The FeS cluster biogenesis domain-containing protein from Gammaproteobacteria offers a binder a chemically mixed site. Strands bearing methionine and aromatic side chains lie beside a helix and several charged residues, so a nanobody had to cover nonpolar surface while accommodating charges and backbone groups that would otherwise face water. All structures and binding effects described here were computed, and experiments might show something different.

Target sequence: MITVSPAAAEQIRKSAEETDAEGMCLRVAARVTPDEALDYGMGFDDPRDDDLRNTSEGIDIVVAPSSADLLHGTHIDYVQLETGEYNFIFQNPNDPAQKPIKE

Starting nanobody: QVQLVESGGGSVQAGGSLRLSCAASGTISSIYYMGWFRQAPGKEREGVAALSTRDGSTYYADSVKGRFTVSLDNAKNTVYLQMNSLKPEDTALYYCAATRRYILYGFYEEAIDYWGQGTQVTVSA

Predicted structure:
């Protein structure tokens, strides 16, 4: 199950209106990098029969089976970075780069 | 229907430079992004660099930032990848890629509608 914050949902809806993608699903994808971290992607897409689907903050989210385990429990936020620019962040307990280094 | 034709691959010593080209033809007015993926032997294909045809915004993988530059010649419908300071780990088959969909974050394979056949880049130590 993937969730989005209210701020992320607002930006996603705004982007959908600006790009003529209203009514489409948000596809969220992840892949393991050679460094064993995760690369994230998202964009507007039509649902596929084998997608896992959930709704958060009125956003219909789809995830392919190949990404589902990597993304489980991910929370997507839209925040102001230290640069002053806004961007999406992926808070994901399955991402090795986000796990504490403890023994 | 879009066709992508890559060129410019080859062999170079570490520290060298290459420039890849990808010419697009067909129903190209529908393309939102053009860019490059690469696949090293035994690895999954990864996004390298991309450029929006709408506003010129760019994406770069962290491993290539500062060394690679993507650019677009709208008159020729050709995207370029200038690769400087090449390293042996840049050795891969480089694919041109294009999508008709808006990408909200990243540059990822599941968004791609059209692929080129690939051009080999080999960087020797």
């Amino acid at each position: 199950m993937i969730t989005v914050s209210p701020a992320a949902a607002e930006q996603i809806r705004k982007s959908a209106e600006e790009t003529d993608a209203e009514g489409m699903c948000l596809r969220v994808a992840a892949r393991v990098t050679p460094d064993e971290a995760l690369d994230y992607g998202m964009g507007f897409d039509d649902p596929r029969d084998d997608d896992l689907r959930n709704t958060s903050e009125g956003i219909d989210i789809v995830v392919a089976p190949s990404s589902a385990d990597l993304l489980h429990g991910t929370h997507i936020d839209y925040v102001q970075l230290e640069t002053g620019e806004y961007n999406f962040i992926f808070q994901n307990p399955n991402d090795p780069a986000q796990k504490p280094i403890k023994e | 229907q879009v066709q992508l034709v890559e060129s410019g691959g080859g062999s170079v010593q570490a520290g060298g430079s290459l420039r890849l080209s990808c010419a697009a033809s067909g129903t190209i007015s529908s393309i939102y992004y053009m860019g490059w993926f690469r696949q090293a032997p035994g690895k999954e294909r990864e996004g390298v660099a991309a450029l929006s045809t709408r506003d010129g915004s760019t994406y770069y993988a962290d491993s290539v930032k500062g060394r690679f530059t993507v650019s677009l010649d709208n008159a020729k419908n050709t995207v370029y990848l200038q690769m400087n300071s090449l390293k042996p780990e840049d050795t891969a088959l480089y694919y041109c890629a294009a999508t008709r969909r808006y990408i909200l974050y990243g540059f990822y394979e599941e968004a791609i509608d059209y692929w080129g056949q690939g051009t080999q880049v080999t960087v020797s130590a």

Residues are numbered sequentially along each chain, without an antibody numbering scheme. Mutations always refer to the binder, and each candidate was made from and compared with the incumbent, the best design so far.

The starting nanobody bound in the model mainly through CDR3. Its Leu104 and Tyr105 formed backbone hydrogen bonds with target Met42, while Tyr102 and Tyr108 packed nearby. Binder Arg101 formed a salt bridge with target Asp45, and binder Glu110 and framework Glu44 paired with target Arg31.

## Candidate 1: L104Q

L104Q was predicted to weaken binding greatly. Leu104 had packed against target Met42 and Phe88, whereas the glutamine variant could not be placed with confidence. A polar amide probably could not repay the cost of shedding water among these nonpolar side chains.

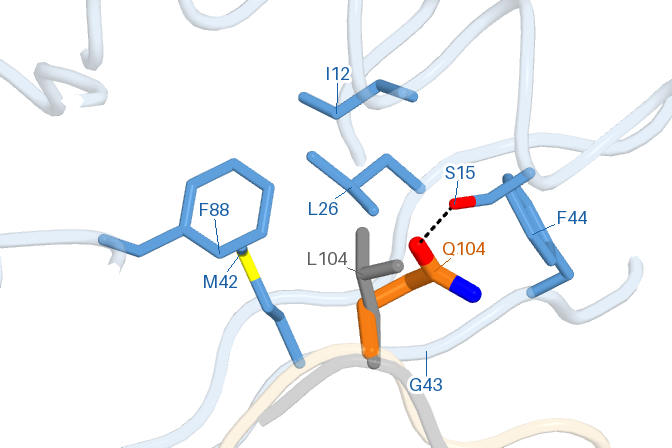
L104Q is shown near target Met42 and Phe88, with the old side chain gray, the new one orange and target residues blue. Only one of the repeated predictions is pictured each time, with dashes for its possible hydrogen bonds; some don't hold up in repeat predictions, and the text doesn't count them.

## Candidate 2: R101H

R101H ranked higher and became the incumbent. Histidine gave up the salt bridge with target Asp45 and packed against Met24 and Phe44. Elsewhere, binder Tyr102 gained a backbone hydrogen bond with target Phe44, Leu104 reached target Ser15, and Tyr32 in CDR1 met target Thr19. A compact ring apparently seated the loop better than a long, charged side chain.

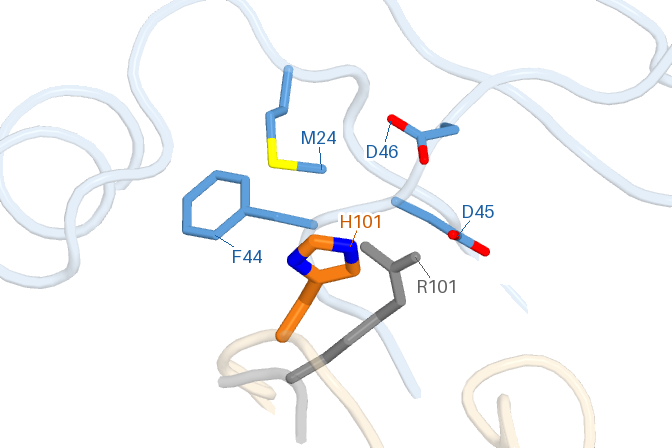
R101H is shown with target Met24, Phe44 and Asp45.

## Candidate 3: I103Y + L104E

I103Y + L104E was computed to be highly unfavorable, and no reliable pose emerged. Binder Ile103 had only grazed target Met42 and Gly43, but Leu104 had nestled among Ile12, Met42, Phe44 and Phe88. Burying a carboxylate there was the likelier problem, although the tyrosine may have contributed.

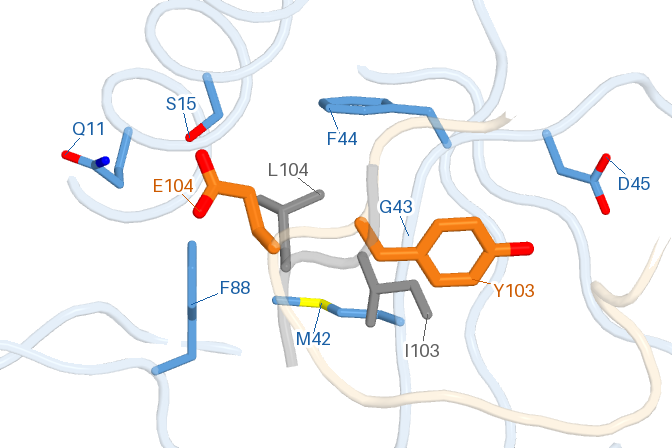
I103Y + L104E is laid onto the earlier design's pose near target Met42, Gly43 and Phe88.

## Candidate 4: Y102S

Y102S was predicted to be neutral, so the incumbent stayed. Serine lost the ring's packing on target Phe44 but kept the backbone hydrogen bond to it and the contact with Thr19. The aromatic ring therefore seemed dispensable at this CDR3 position.

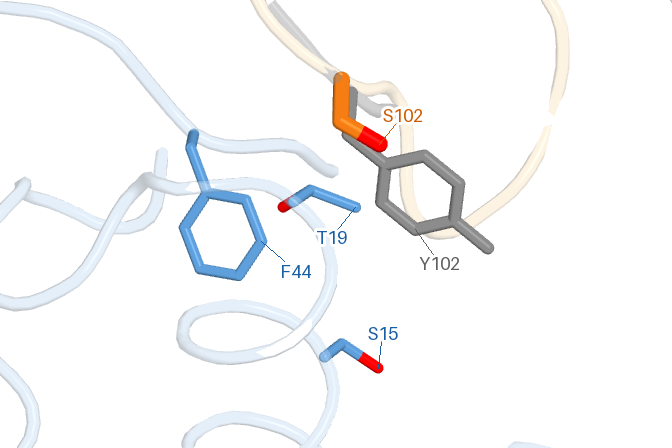
Y102S is shown with target Ser15, Thr19 and Phe44.

## Candidate 5: L104N + Y108W

L104N + Y108W ranked far lower, and its pose was uncertain. Asparagine put a polar group in place of the well-packed leucine, while tryptophan enlarged a ring that had rested on target Arg27, Ala29, Gly41 and Met42. Either could have disturbed the fit.

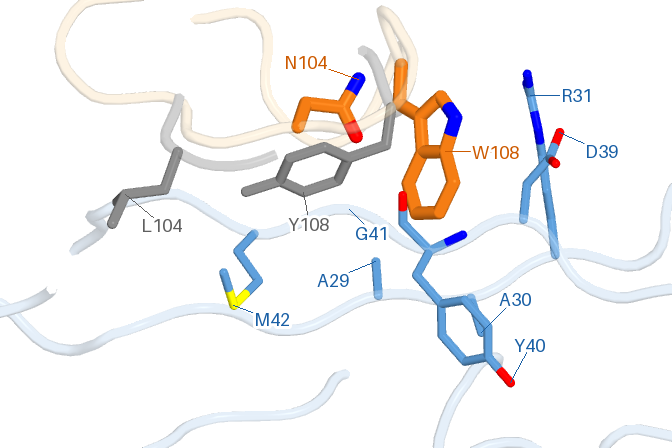
L104N + Y108W is shown with target Ala29, Gly41 and Met42.

## Candidate 6: Y32F + Y105R

Y32F + Y105R was expected to hurt binding severely. Binder Phe32 still touched target Thr19. Arg105 kept the backbone bond to Met42 and the contact with Phe90, and hydrogen-bonded to the Phe88 backbone, but lost tyrosine's packing on Tyr40, Met42, Asn87 and Phe88. Binder Leu104 also lost contacts. Placing a charge on this nonpolar patch was the more plausible cause.

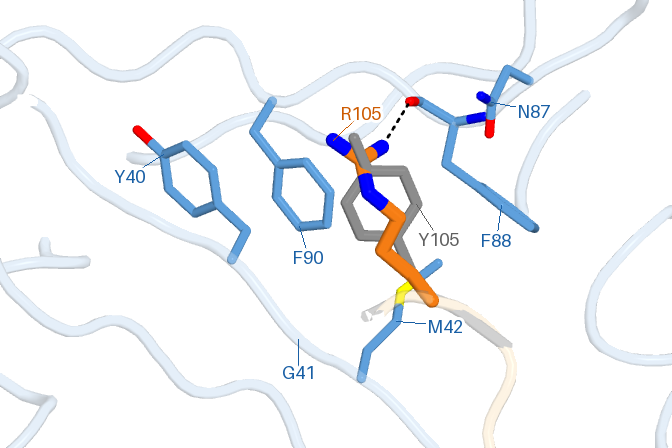
Y105R is shown with target Tyr40, Met42, Phe88 and Phe90.

## Candidate 7: Y102F + E110N

Y102F + E110N was predicted to be strongly deleterious, leaving the binding mode unresolved. The pair removed a hydroxyl from the binder's ring beside target Thr19 and Phe44, and a charge from Glu110, which had rested on target Ala29. The earlier contacts did not explain so large an effect.

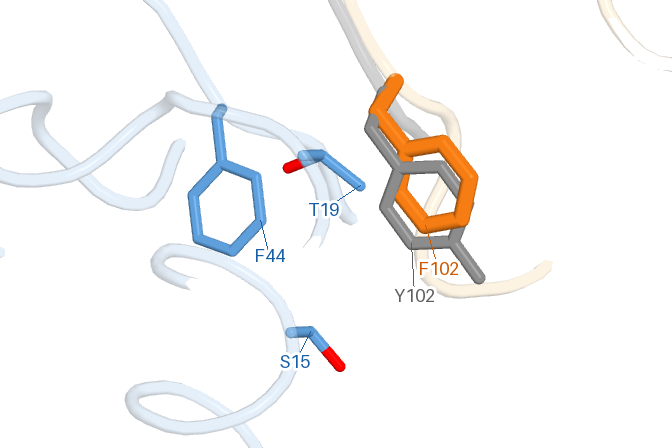
Y102F is shown with target Ser15, Thr19 and Phe44.

## Candidate 8: Y102V

Y102V ranked lower. Valine retained tyrosine's contacts with target Thr19 and Phe44, but binder Leu104 lost its packing on Ser15 and Phe88, and Tyr32 exchanged packing on Thr19 for a hydrogen bond to its backbone. Since serine had been tolerated, branching at the beta carbon, rather than small size, may have shifted the loop.

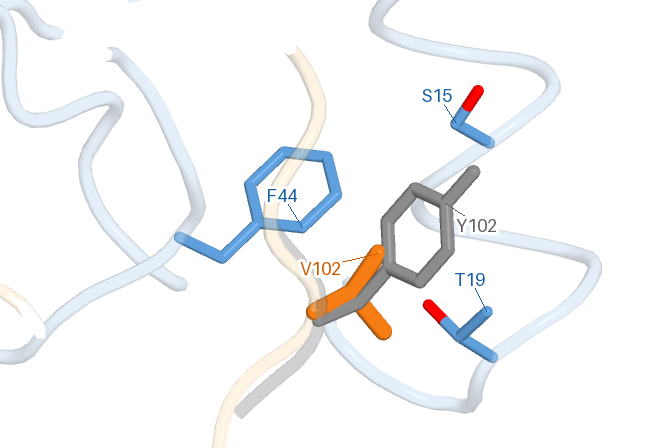
Y102V is shown with target Ser15, Thr19 and Phe44.

## Candidate 9: I103L + Y105I

I103L + Y105I was predicted to strengthen binding, and both mutations were carried forward. Binder Leu103, like its predecessor, only brushed the target. Ile105 gave up target Tyr40 and Asn87, touched Gly41, and kept Met42, Phe88, Phe90 and the backbone bond. Binder Leu104 lost target Ile12 and Ser15. Isoleucine's preference for extended backbones might suit pairing with a strand, but neither mutation could be credited alone.

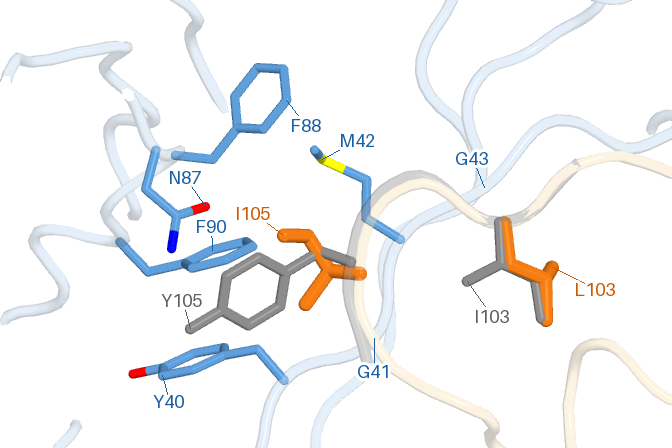
I103L + Y105I is shown with target Gly41, Met42, Phe88 and Phe90.

## Candidate 10: Y32D + I105L

Y32D + I105L ranked much lower and gave no dependable pose. Aspartate replaced the CDR1 ring that had touched target Thr19, while leucine moved the branch point of the side chain on Met42, Phe88 and Phe90. The effects of charge and shape could not be separated.

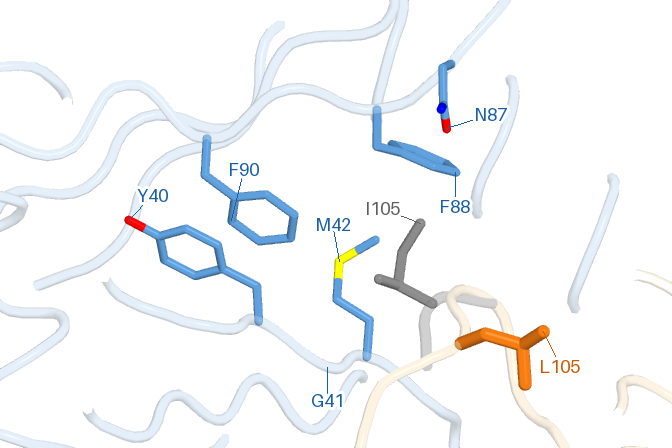
I105L is shown with target Met42, Phe88 and Phe90.

## Candidate 11: Y102T + L103V

Y102T + L103V was computed to be very unfavorable. Binder Thr102 kept tyrosine's contacts and added a hydrogen bond to target Thr19, while Val103 remained peripheral. However, Leu104 lost target Gly43 and Phe88, and Glu110 lost Ala29. The resemblance to Y102V again suggested a cost of beta branching at 102, though L103V may have shared responsibility.

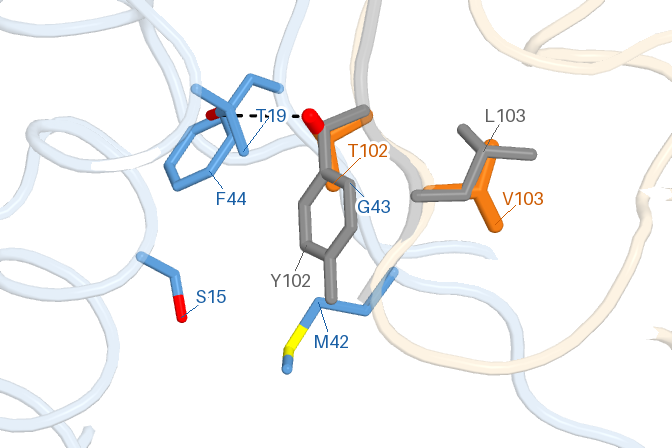
Y102T + L103V is shown with target Thr19, Met42 and Phe44.

## Candidate 12: H101A

H101A was predicted to weaken binding sharply, and the complex could not be modelled confidently. A methyl group presumably could not replace histidine's packing on target Met24 and Phe44. The earlier gain thus seemed to reflect the ring itself, beyond the removal of arginine.

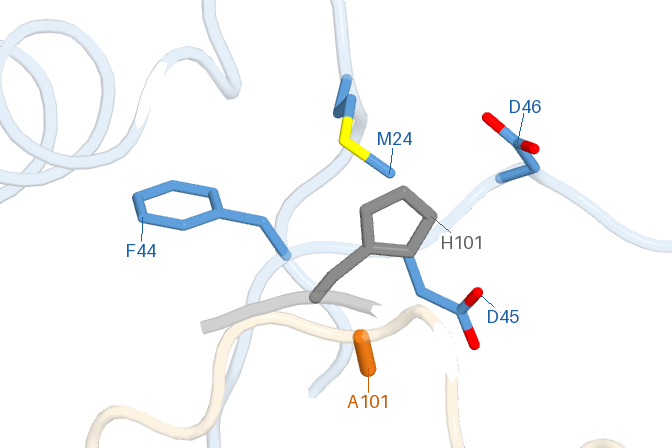
H101A is shown with target Met24, Phe44 and Asp45.

## Candidate 13: Y108F

Y108F was predicted to be beneficial and became the incumbent. Removing the hydroxyl sacrificed a hydrogen bond to the target Gly43 backbone, but the ring kept Ala29, Gly41 and Met42 and now touched Arg27. Binder Leu104 regained target Ser15. The hydroxyl's bond may not have offset the cost of its desolvation.

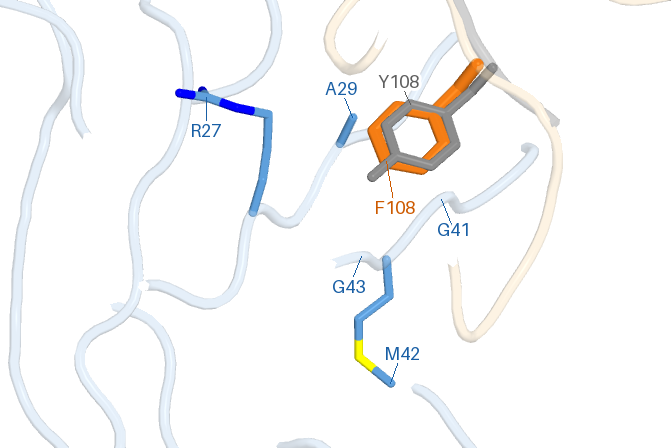
Y108F is shown with target Arg27, Ala29, Met42 and Gly43.

## Candidate 14: H101K + I105Y

H101K + I105Y ranked far lower. Binder Lys101 traded packing on target Met24 and Phe44 for a salt bridge with Asp45, close to the like charge of Arg48. Tyr105 recovered target Tyr40 and Asn87, but binder Arg100 lost its salt bridge with Asp46, and Tyr32 and Leu104 lost helix contacts. As with arginine, a charge at 101 seemed a poor substitute for the ring, although I105Y may also have mattered.

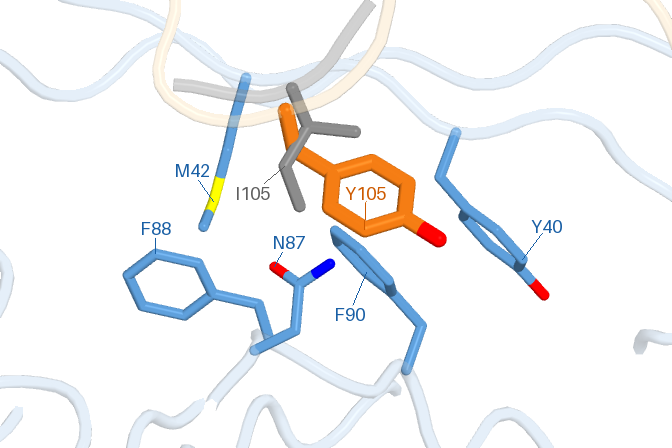
I105Y is shown with target Tyr40, Met42, Phe88 and Phe90.

## Candidate 15: I112M

I112M ranked about level with the incumbent and was not kept. Binder Ile112 had only skimmed target Arg48, and methionine made no lasting contact, consistent with a position at the margin of the interface.

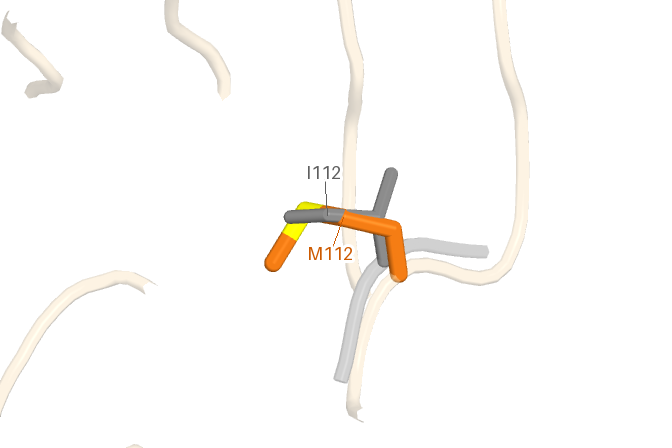
I112M is shown with no target residue close enough to be drawn.

## Candidate 16: L104N

L104N was predicted to be strongly deleterious, with no trustworthy pose. Leucine had filled the space bounded by target Ile12, Ser15, Met42, Gly43, Phe44 and Phe88. Asparagine is similar in shape but polar, so this single mutation, like L104Q, pointed to a need for hydrophobicity.

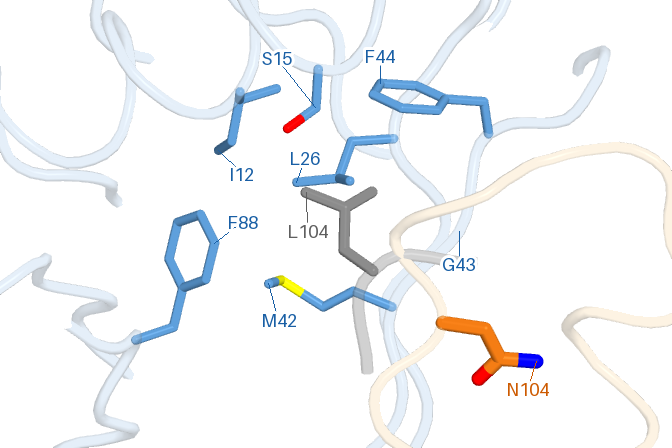
L104N is shown with target Ile12, Met42, Phe44 and Phe88.

## Candidate 17: Y32W + A111L

Y32W + A111L was expected to hurt binding. Binder Trp32 kept target Thr19, and Leu111 packed on Arg27 and Gly43 where alanine had made little contact. Binder Phe108, however, left target Arg27 and Met42 for Ala30, Arg31 and Asp39, and Leu104 lost Ser15. The larger leucine may have displaced the ring, though the tryptophan's role was not isolated.

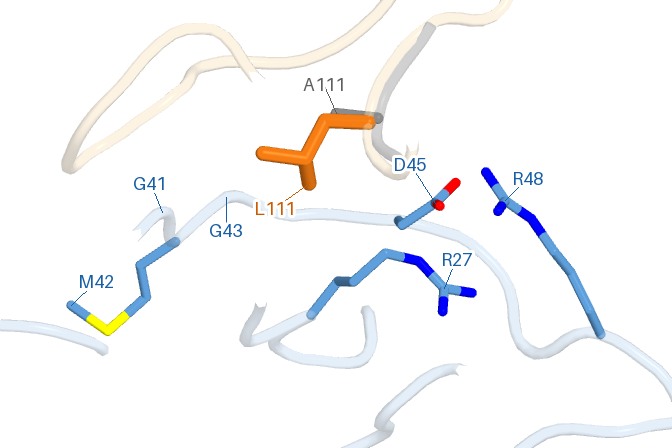
A111L is shown with target Arg27, Met42 and Gly43.

## Candidate 18: F108W

F108W was computed to be highly unfavorable. Tryptophan kept target Ala29, Gly41 and Met42 but lost Arg27. Binder Leu104 lost target Ser15, while His101 gained Asp45. These modest changes explained the large drop only partly, but the indole may have been too bulky for the surface that phenylalanine fitted.

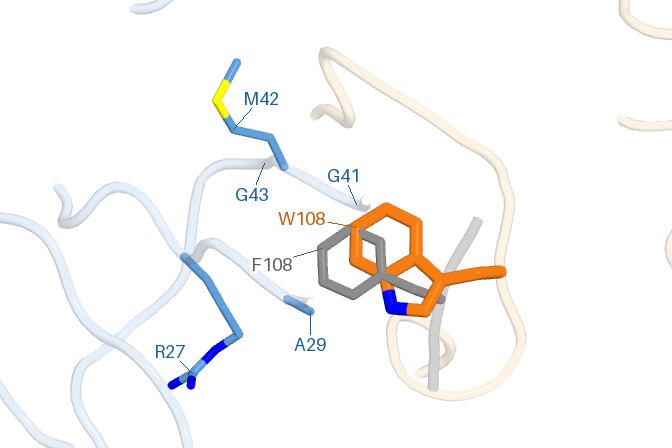
F108W is shown with target Arg27, Ala29, Gly41 and Met42.

## The final design

The best design was candidate 13, carrying R101H + I103L + Y105I + Y108F. It ranked far higher than the starting nanobody, and its interface was predicted with confidence.

Final sequence: QVQLVESGGGSVQAGGSLRLSCAASGTISSIYYMGWFRQAPGKEREGVAALSTRDGSTYYADSVKGRFTVSLDNAKNTVYLQMNSLKPEDTALYYCAATRHYLLIGFFEEAIDYWGQGTQVTVSA

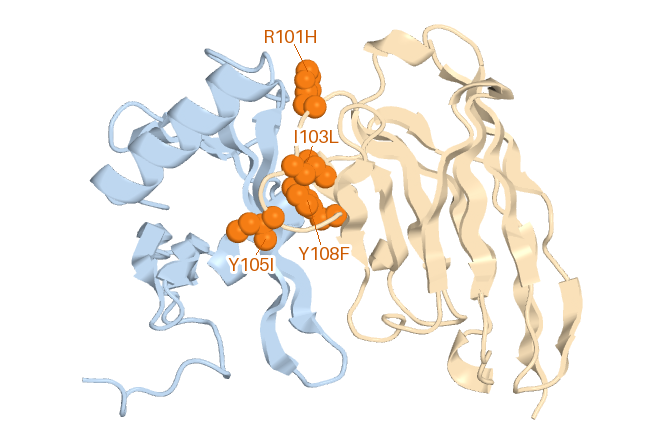
The whole final complex is shown with the target pale blue, the binder pale orange and side chains that differ from the start as orange spheres.

## What the target wants

The predictions favored a CDR3 that paired its backbone with the target strand, through binder 102 to Phe44 and binder 104 and 105 to Met42, and covered the adjoining nonpolar surface. They favored leucine at 104 among target Ile12, Met42, Phe44 and Phe88, histidine at 101 against Met24 and Phe44, and phenylalanine at 108 over Ala29 and Gly41. Isoleucine at 105, against Phe88 and Phe90, was favored together with Leu103. Position 102 accepted tyrosine or serine. At the rim, binder Tyr32 touched target Thr19 and Arg100 paired with Asp46.

The predictions disfavored polar side chains at 104, alanine at 101, tryptophan at 108 and valine at 102. Paired mutations argued more tentatively against charge at 105, threonine at 102 and extra bulk at 111. A new hydrogen bond or salt bridge generally did not compensate for disturbed nonpolar packing in these models.